# Fitting a nanobody to the helical face of a response regulatory domain

The site on this target, a response regulatory domain-containing protein from Flavobacteriaceae, posed a problem of mixed chemistry. Its helices exposed aromatic and aliphatic side chains right beside polar and charged ones. A binder had to cover the greasy surface without stripping water from polar groups and leaving them unpartnered. All structures and binding effects described here were computed, not measured.

Target sequence: MAENTRILVVDDDSGIGEMLKTLLEFYGFEVTVSEKPDETEEIIKEKNIDLVMLDMLISGVNGTDVCARLRKNEATSEIPILMMSALHDAGLKCRNAGANDFIAKPFEMEDLIAKINKILDKKESQS

Starting nanobody: QVQLVETGGGLVQPGGSLRLSCTASGFTFRYSVMNWVRQAPGKGLEWLSRIGVHRAPTKYADSVKGRFTISRDNAKNTLYLQMNSLQPDDTAVYFCARADFDLLTMIPYFDSWGQGTQVTVSS

Residues are numbered sequentially along each chain, not by an antibody convention. In the starting model, the binder's CDR3 covered target M19, T22, L23, F26 and M109. CDR1 reached from target F26 and Y27 to the helix bearing A114, N117 and D121, while CDR2 ran past target F29 to the acids D50 and E124. Each round began from the running best, and substitutions were carried forward only if they improved on it.

## Round 1: R30S/V53A

When R30S/V53A was tested, it came out far behind the starting design in predicted binding. Binder R30 had formed a salt bridge with target D121, while V53 had rested on target Y27 and F29 and shared a backbone hydrogen bond with Y27. The variant could not be placed reliably. Losing the charge, the nonpolar bulk or both may have been responsible.

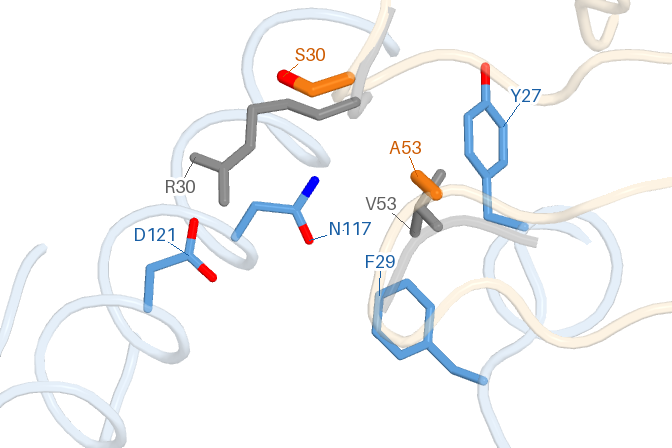
R30S and V53A, with old side chains in gray, new ones in orange, and target Y27, F29, N117 and D121 in blue. Each close-up shows one of several predicted models, with close polar atoms joined by dashes; the description keeps to bonds found in a majority of the models.

## Round 2: R55S/D100K

Once the binder took on R55S/D100K, its predicted engagement with the target was impaired. In CDR2, serine gave up the salt bridges from R55 to target D50 and E124. In CDR3, where D100 had only grazed the surface, lysine gained one with target E110. Nearby contacts also shifted, with binder H54 leaving target T5 and L120, so the gains apparently did not cover the losses.

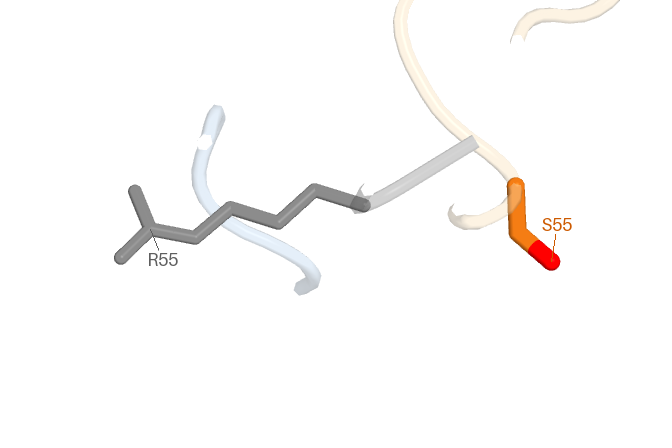
R55S, with the old binder laid onto the new pose and no target residue near enough to draw.

## Round 3: H54Y/M106G

After H54Y/M106G, the binder was predicted to hold the target more loosely than the running best did. Binder H54 had hydrogen-bonded to target T5 and E124 while lying against F29 and L120, and binder M106 had covered target M19 and T22. No dependable pose emerged. Tyrosine may have fitted the histidine site poorly, or glycine may have cost CDR3 useful packing.

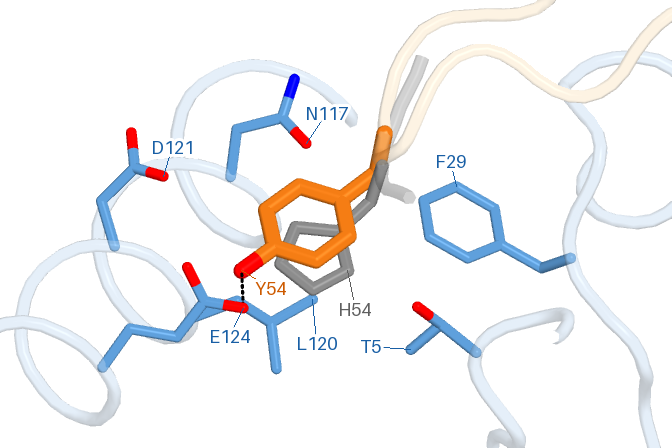
H54Y among target T5, F29, L120 and E124.

## Round 4: R55P

Tested alone, R55P fell behind the running best in the prediction. Proline could not replace the arginine's salt bridges to target D50 and E124, and its ring may also have strained CDR2. The modelled complex was too uncertain to separate these effects.

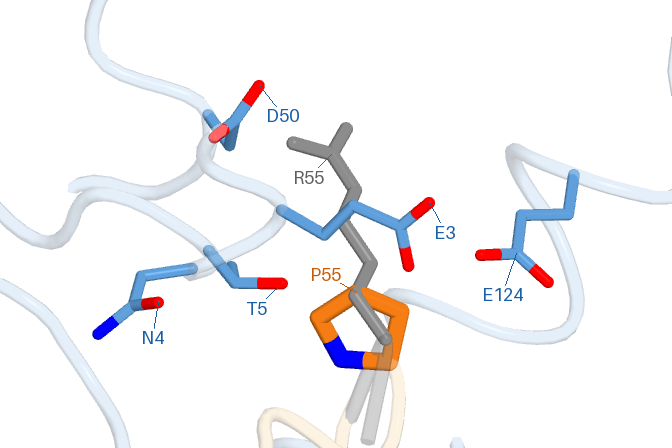
R55P near target T5, D50 and E124.

## Round 5: T58I

With T58I, the binder's engagement was expected to weaken. Binder T58, in CDR2, had made no lasting contact with the target, and the variant's placement was unclear, so the contacts did not explain the loss.

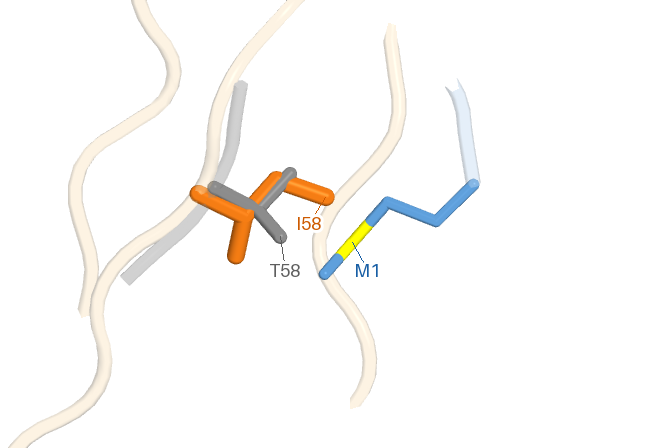
T58I with target M1.

## Round 6: Y31V/G52I

After Y31V/G52I, the modelled hold was far looser than that of the running best. Binder Y31 had leaned on target A114 and N117, and G52 had just brushed target Y27. There was no trustworthy new pose to inspect. A branched side chain in place of glycine could have crowded CDR2, though the change at 31 may have contributed too.

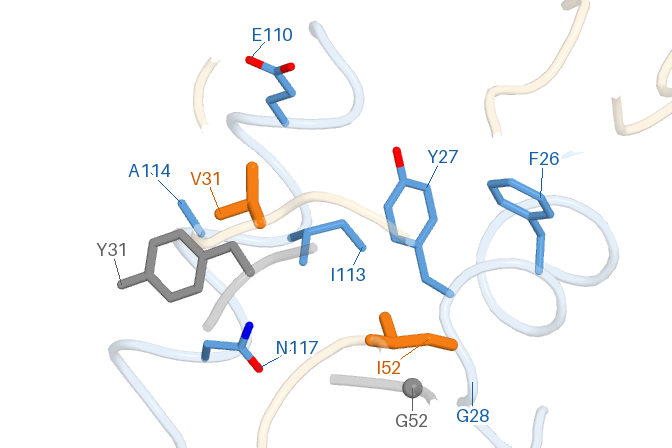
Y31V and G52I with target F26, Y27, A114 and N117.

## Round 7: Y31D

Y31D came out ahead in predicted binding and became the running best. Where the CDR1 tyrosine had simply lain against target A114 and N117, aspartate sat against I113 and A114 and hydrogen-bonded to N117. A short side chain able to accept a bond from the asparagine amide seemed to suit this helix better than a ring.

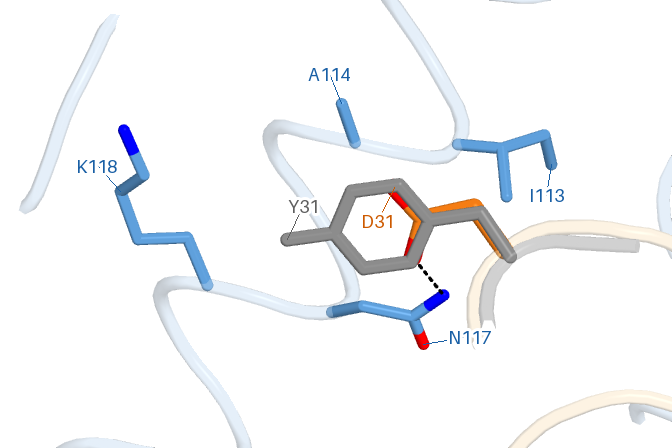
Y31D beside target I113, A114, N117 and K118.

## Round 8: D31W

When the binder took on D31W, its computed engagement suffered. Tryptophan spread over target A114, N117 and K118 but lost the I113 contact and the hydrogen bond to N117. As with tyrosine, aromatic surface appeared to be worth less here than a compact polar fit, and D31 stayed.

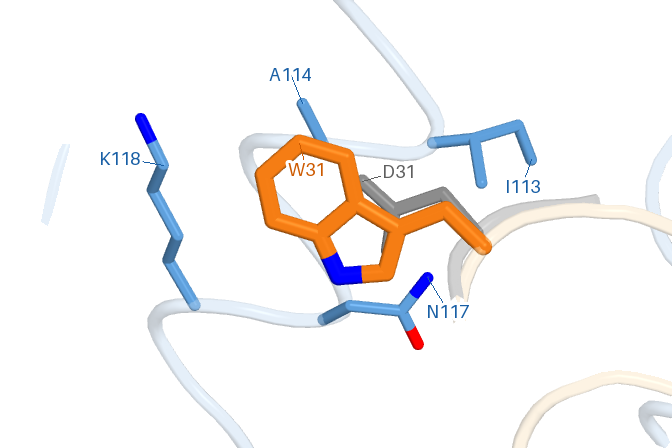
D31W beside target I113, A114, N117 and K118.

## Round 9: H54I

After H54I, the binder was expected to grip more loosely than the running best. Isoleucine still met target F29 and L120, and also touched N117, but could not make the histidine's hydrogen bonds to T5 and E124. Binder R55 also lost a hydrogen bond to target T5, and binder F101 slipped off target M109. Position 54 seemed to need polar atoms as well as packing.

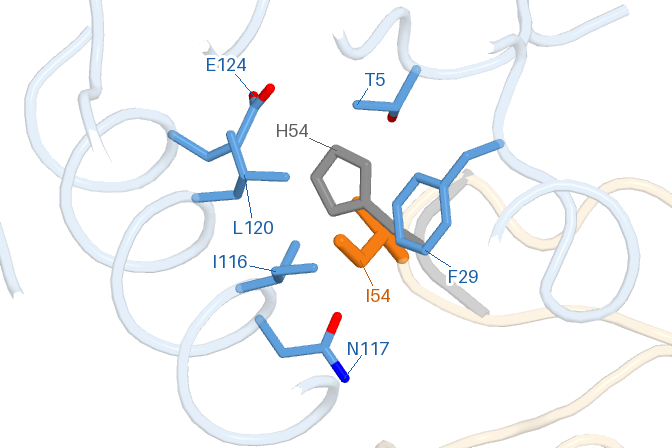
H54I among target T5, F29, N117, L120 and E124.

## Round 10: V53I/R55Y

On testing, V53I/R55Y was predicted to trail the running best. Binder I53 kept the valine's contacts and added target I113. Tyrosine at 55, however, touched only target E3, giving up the arginine's bonds to T5 and D50, and binder H54 lost its hydrogen bond to target E124. Those polar losses probably outweighed any extra packing, although V53I was never tested alone.

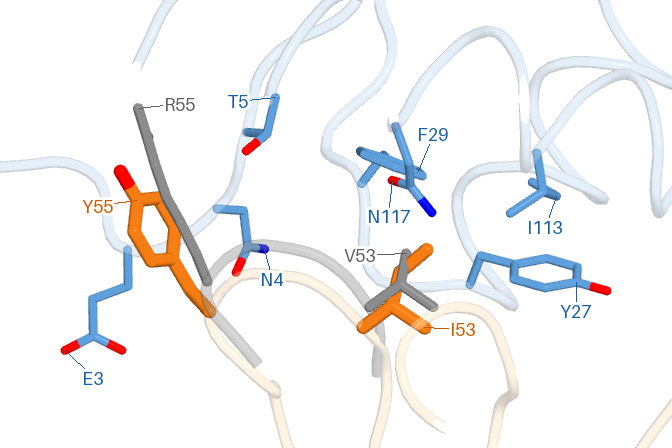
V53I and R55Y with target E3, T5, Y27, F29 and I113.

## Round 11: D100S

Taking on D100S enhanced the binder's predicted engagement, and it joined Y31D in the running best. The aspartate had skimmed target F26, Y27 and M109, and serine likewise only skimmed F26 and M109. No new contact accounted for the gain. One possibility was that a small neutral group cost less to desolvate than a carboxylate beside this nonpolar patch.

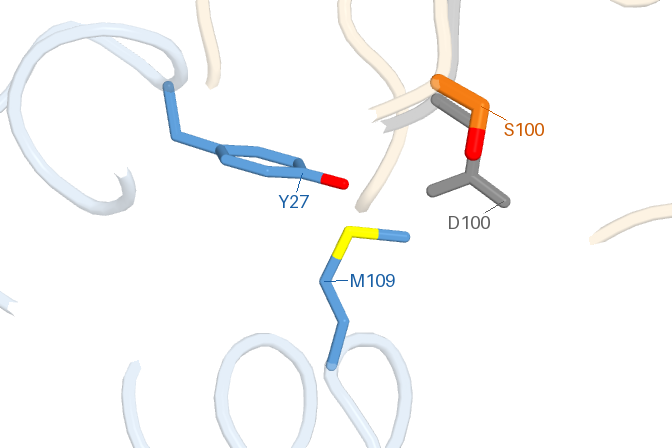
D100S near target Y27 and M109.

## Round 12: V33E/H54W

After V33E/H54W, the computed hold was far weaker than that of the running best. Glutamate stayed against target F26 and Y27, putting a charge where valine had offered hydrocarbon. Tryptophan covered target F29, N117, L120, D121 and E124 but lacked the histidine's hydrogen bonds, and binder R55 lost its bonds to target T5 and D50. Either substitution could have been costly.

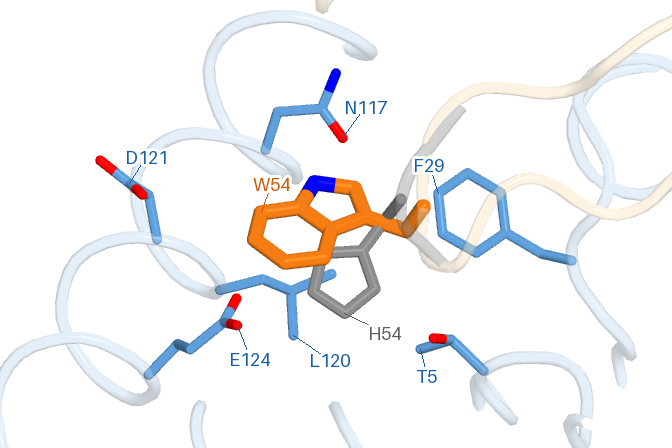
H54W among target T5, F29, N117, L120, D121 and E124.

## Round 13: R50L/R55Q

R50L/R55Q finished far behind the running best in the prediction. Binder R50 had lightly touched target F26, whereas leucine found no stable partner. Glutamine at 55 made only glancing contacts, without the hydrogen bond to target T5 or the salt bridge to target D50. That again suggested a need for arginine at 55, though R50L may have added to the damage.

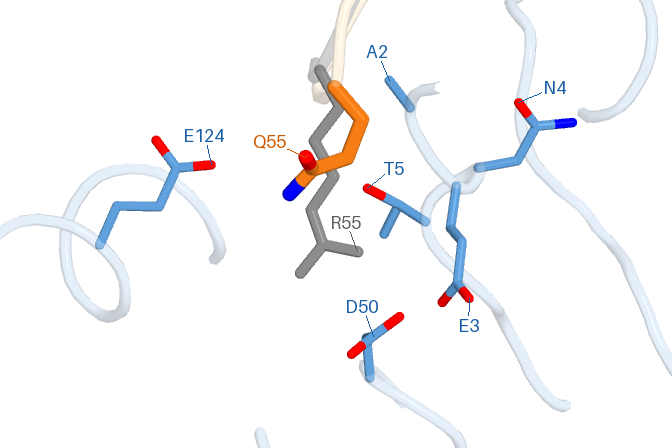
R55Q near target E3, T5, D50 and E124.

## Round 14: L104E

With L104E, predicted engagement was roughly preserved, and the substitution was not kept. Neither side chain at this CDR3 position made persistent contact with the target, which probably explained why such a different chemistry mattered so little.

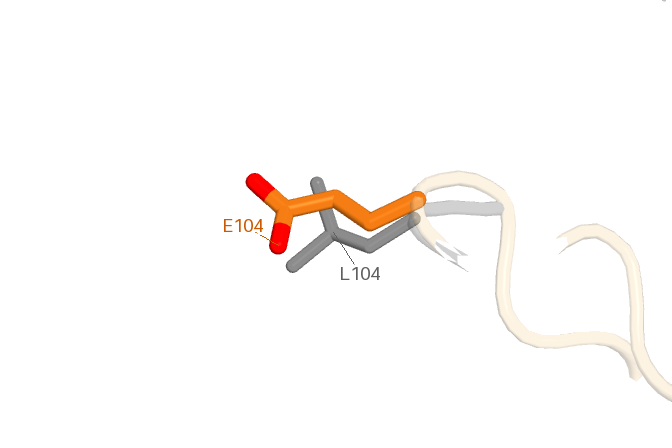
L104E, with no target residue close enough to be drawn.

## Round 15: R55Y/F101Y

After R55Y/F101Y, the binder was predicted to hold on far more loosely than the running best. Binder Y55 lost the arginine's links to target T5 and D50, and binder H54 lost its hydrogen bond to target E124. At 101, tyrosine stayed on target L23 and F26 and traded T22 for M109. Its hydroxyl may have been unwelcome there, but the clearer losses were in CDR2.

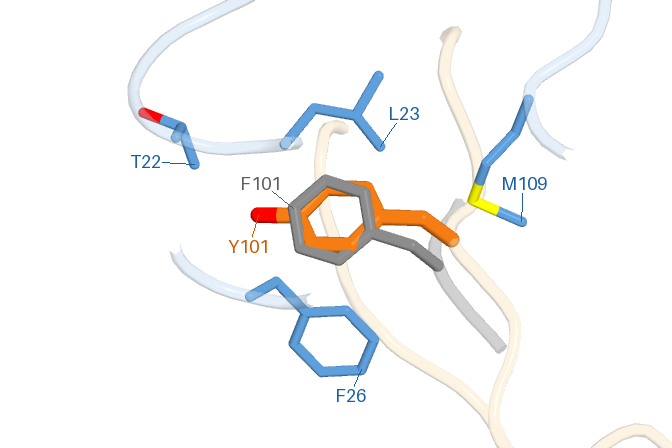
F101Y against target T22, L23, F26 and M109.

## Round 16: A99G/F101L

When A99G/F101L was tested, it came out ahead in predicted binding, and both substitutions entered the running best. Glycine retained only a trace of the alanine's contact with target F26. Leucine sat on target L23, F26 and M109, where phenylalanine had met T22, L23 and F26. Binder R50 gained a hydrogen bond to the backbone of target F26 and binder M106 reached target L23, although R55 lost its hydrogen bond to target T5. Smaller side chains may have let the loops settle better, but neither substitution could be credited alone.

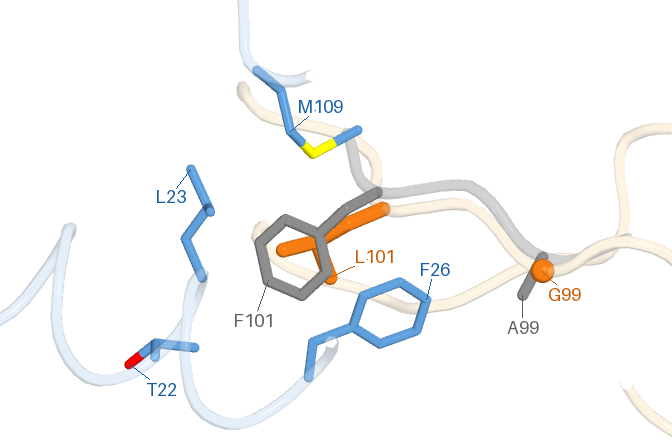
A99G and F101L against target T22, L23, F26 and M109.

## Round 17: D31S/L103A

Once the binder took on D31S/L103A, its modelled engagement was impaired. Serine kept the hydrogen bond to target N117 but not the aspartate's packing against I113 and A114, and alanine scarcely reached target M109, which leucine had covered. Lost packing at either site could have explained the decline.

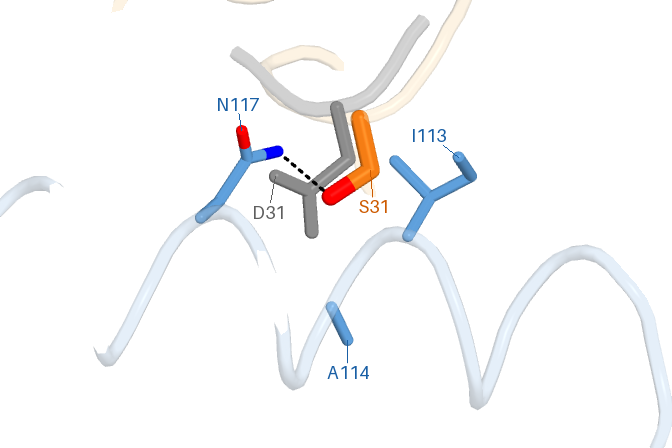
D31S beside target I113, A114 and N117.

## The final design and what this target wants

The best design carried Y31D/A99G/D100S/F101L. It was predicted to bind far better than the start, with moderate confidence in the modelled interface.

Final nanobody: QVQLVETGGGLVQPGGSLRLSCTASGFTFRDSVMNWVRQAPGKGLEWLSRIGVHRAPTKYADSVKGRFTISRDNAKNTLYLQMNSLQPDDTAVYFCARGSLDLLTMIPYFDSWGQGTQVTVSS

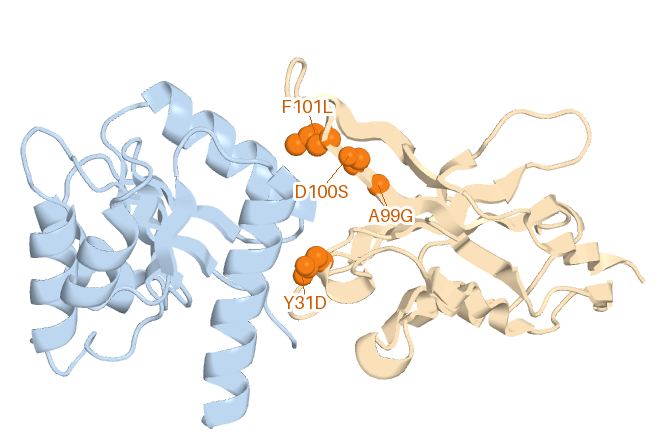
The whole final complex, with the target in pale blue, the binder in pale orange and the side chains that differ from the start as orange spheres.

The predictions favored nonpolar cover for target L23, F26, Y27, F29 and M109, supplied by binder V33, V53, L101, L103, M106 and P108. Beside that patch they preferred a small neutral serine at binder position 100, and glycine at 99 together with leucine at 101. Binder R50 and the V53 backbone added hydrogen bonds to the target's main chain.

Around the edge, they favored specific polar partners: binder D31 for target N117, binder H54 for target T5 and E124, and binder R55 for target D50. Binder R30 kept its salt bridge with target D121, though its value was never isolated.

They argued against large aromatics at binder position 31 and against replacing H54 or R55, since every variant that lost either did worse. A charge at 33, bulk at 52 and shorter side chains at 53, 103 or 106 also looked risky, but only on the evidence of paired substitutions.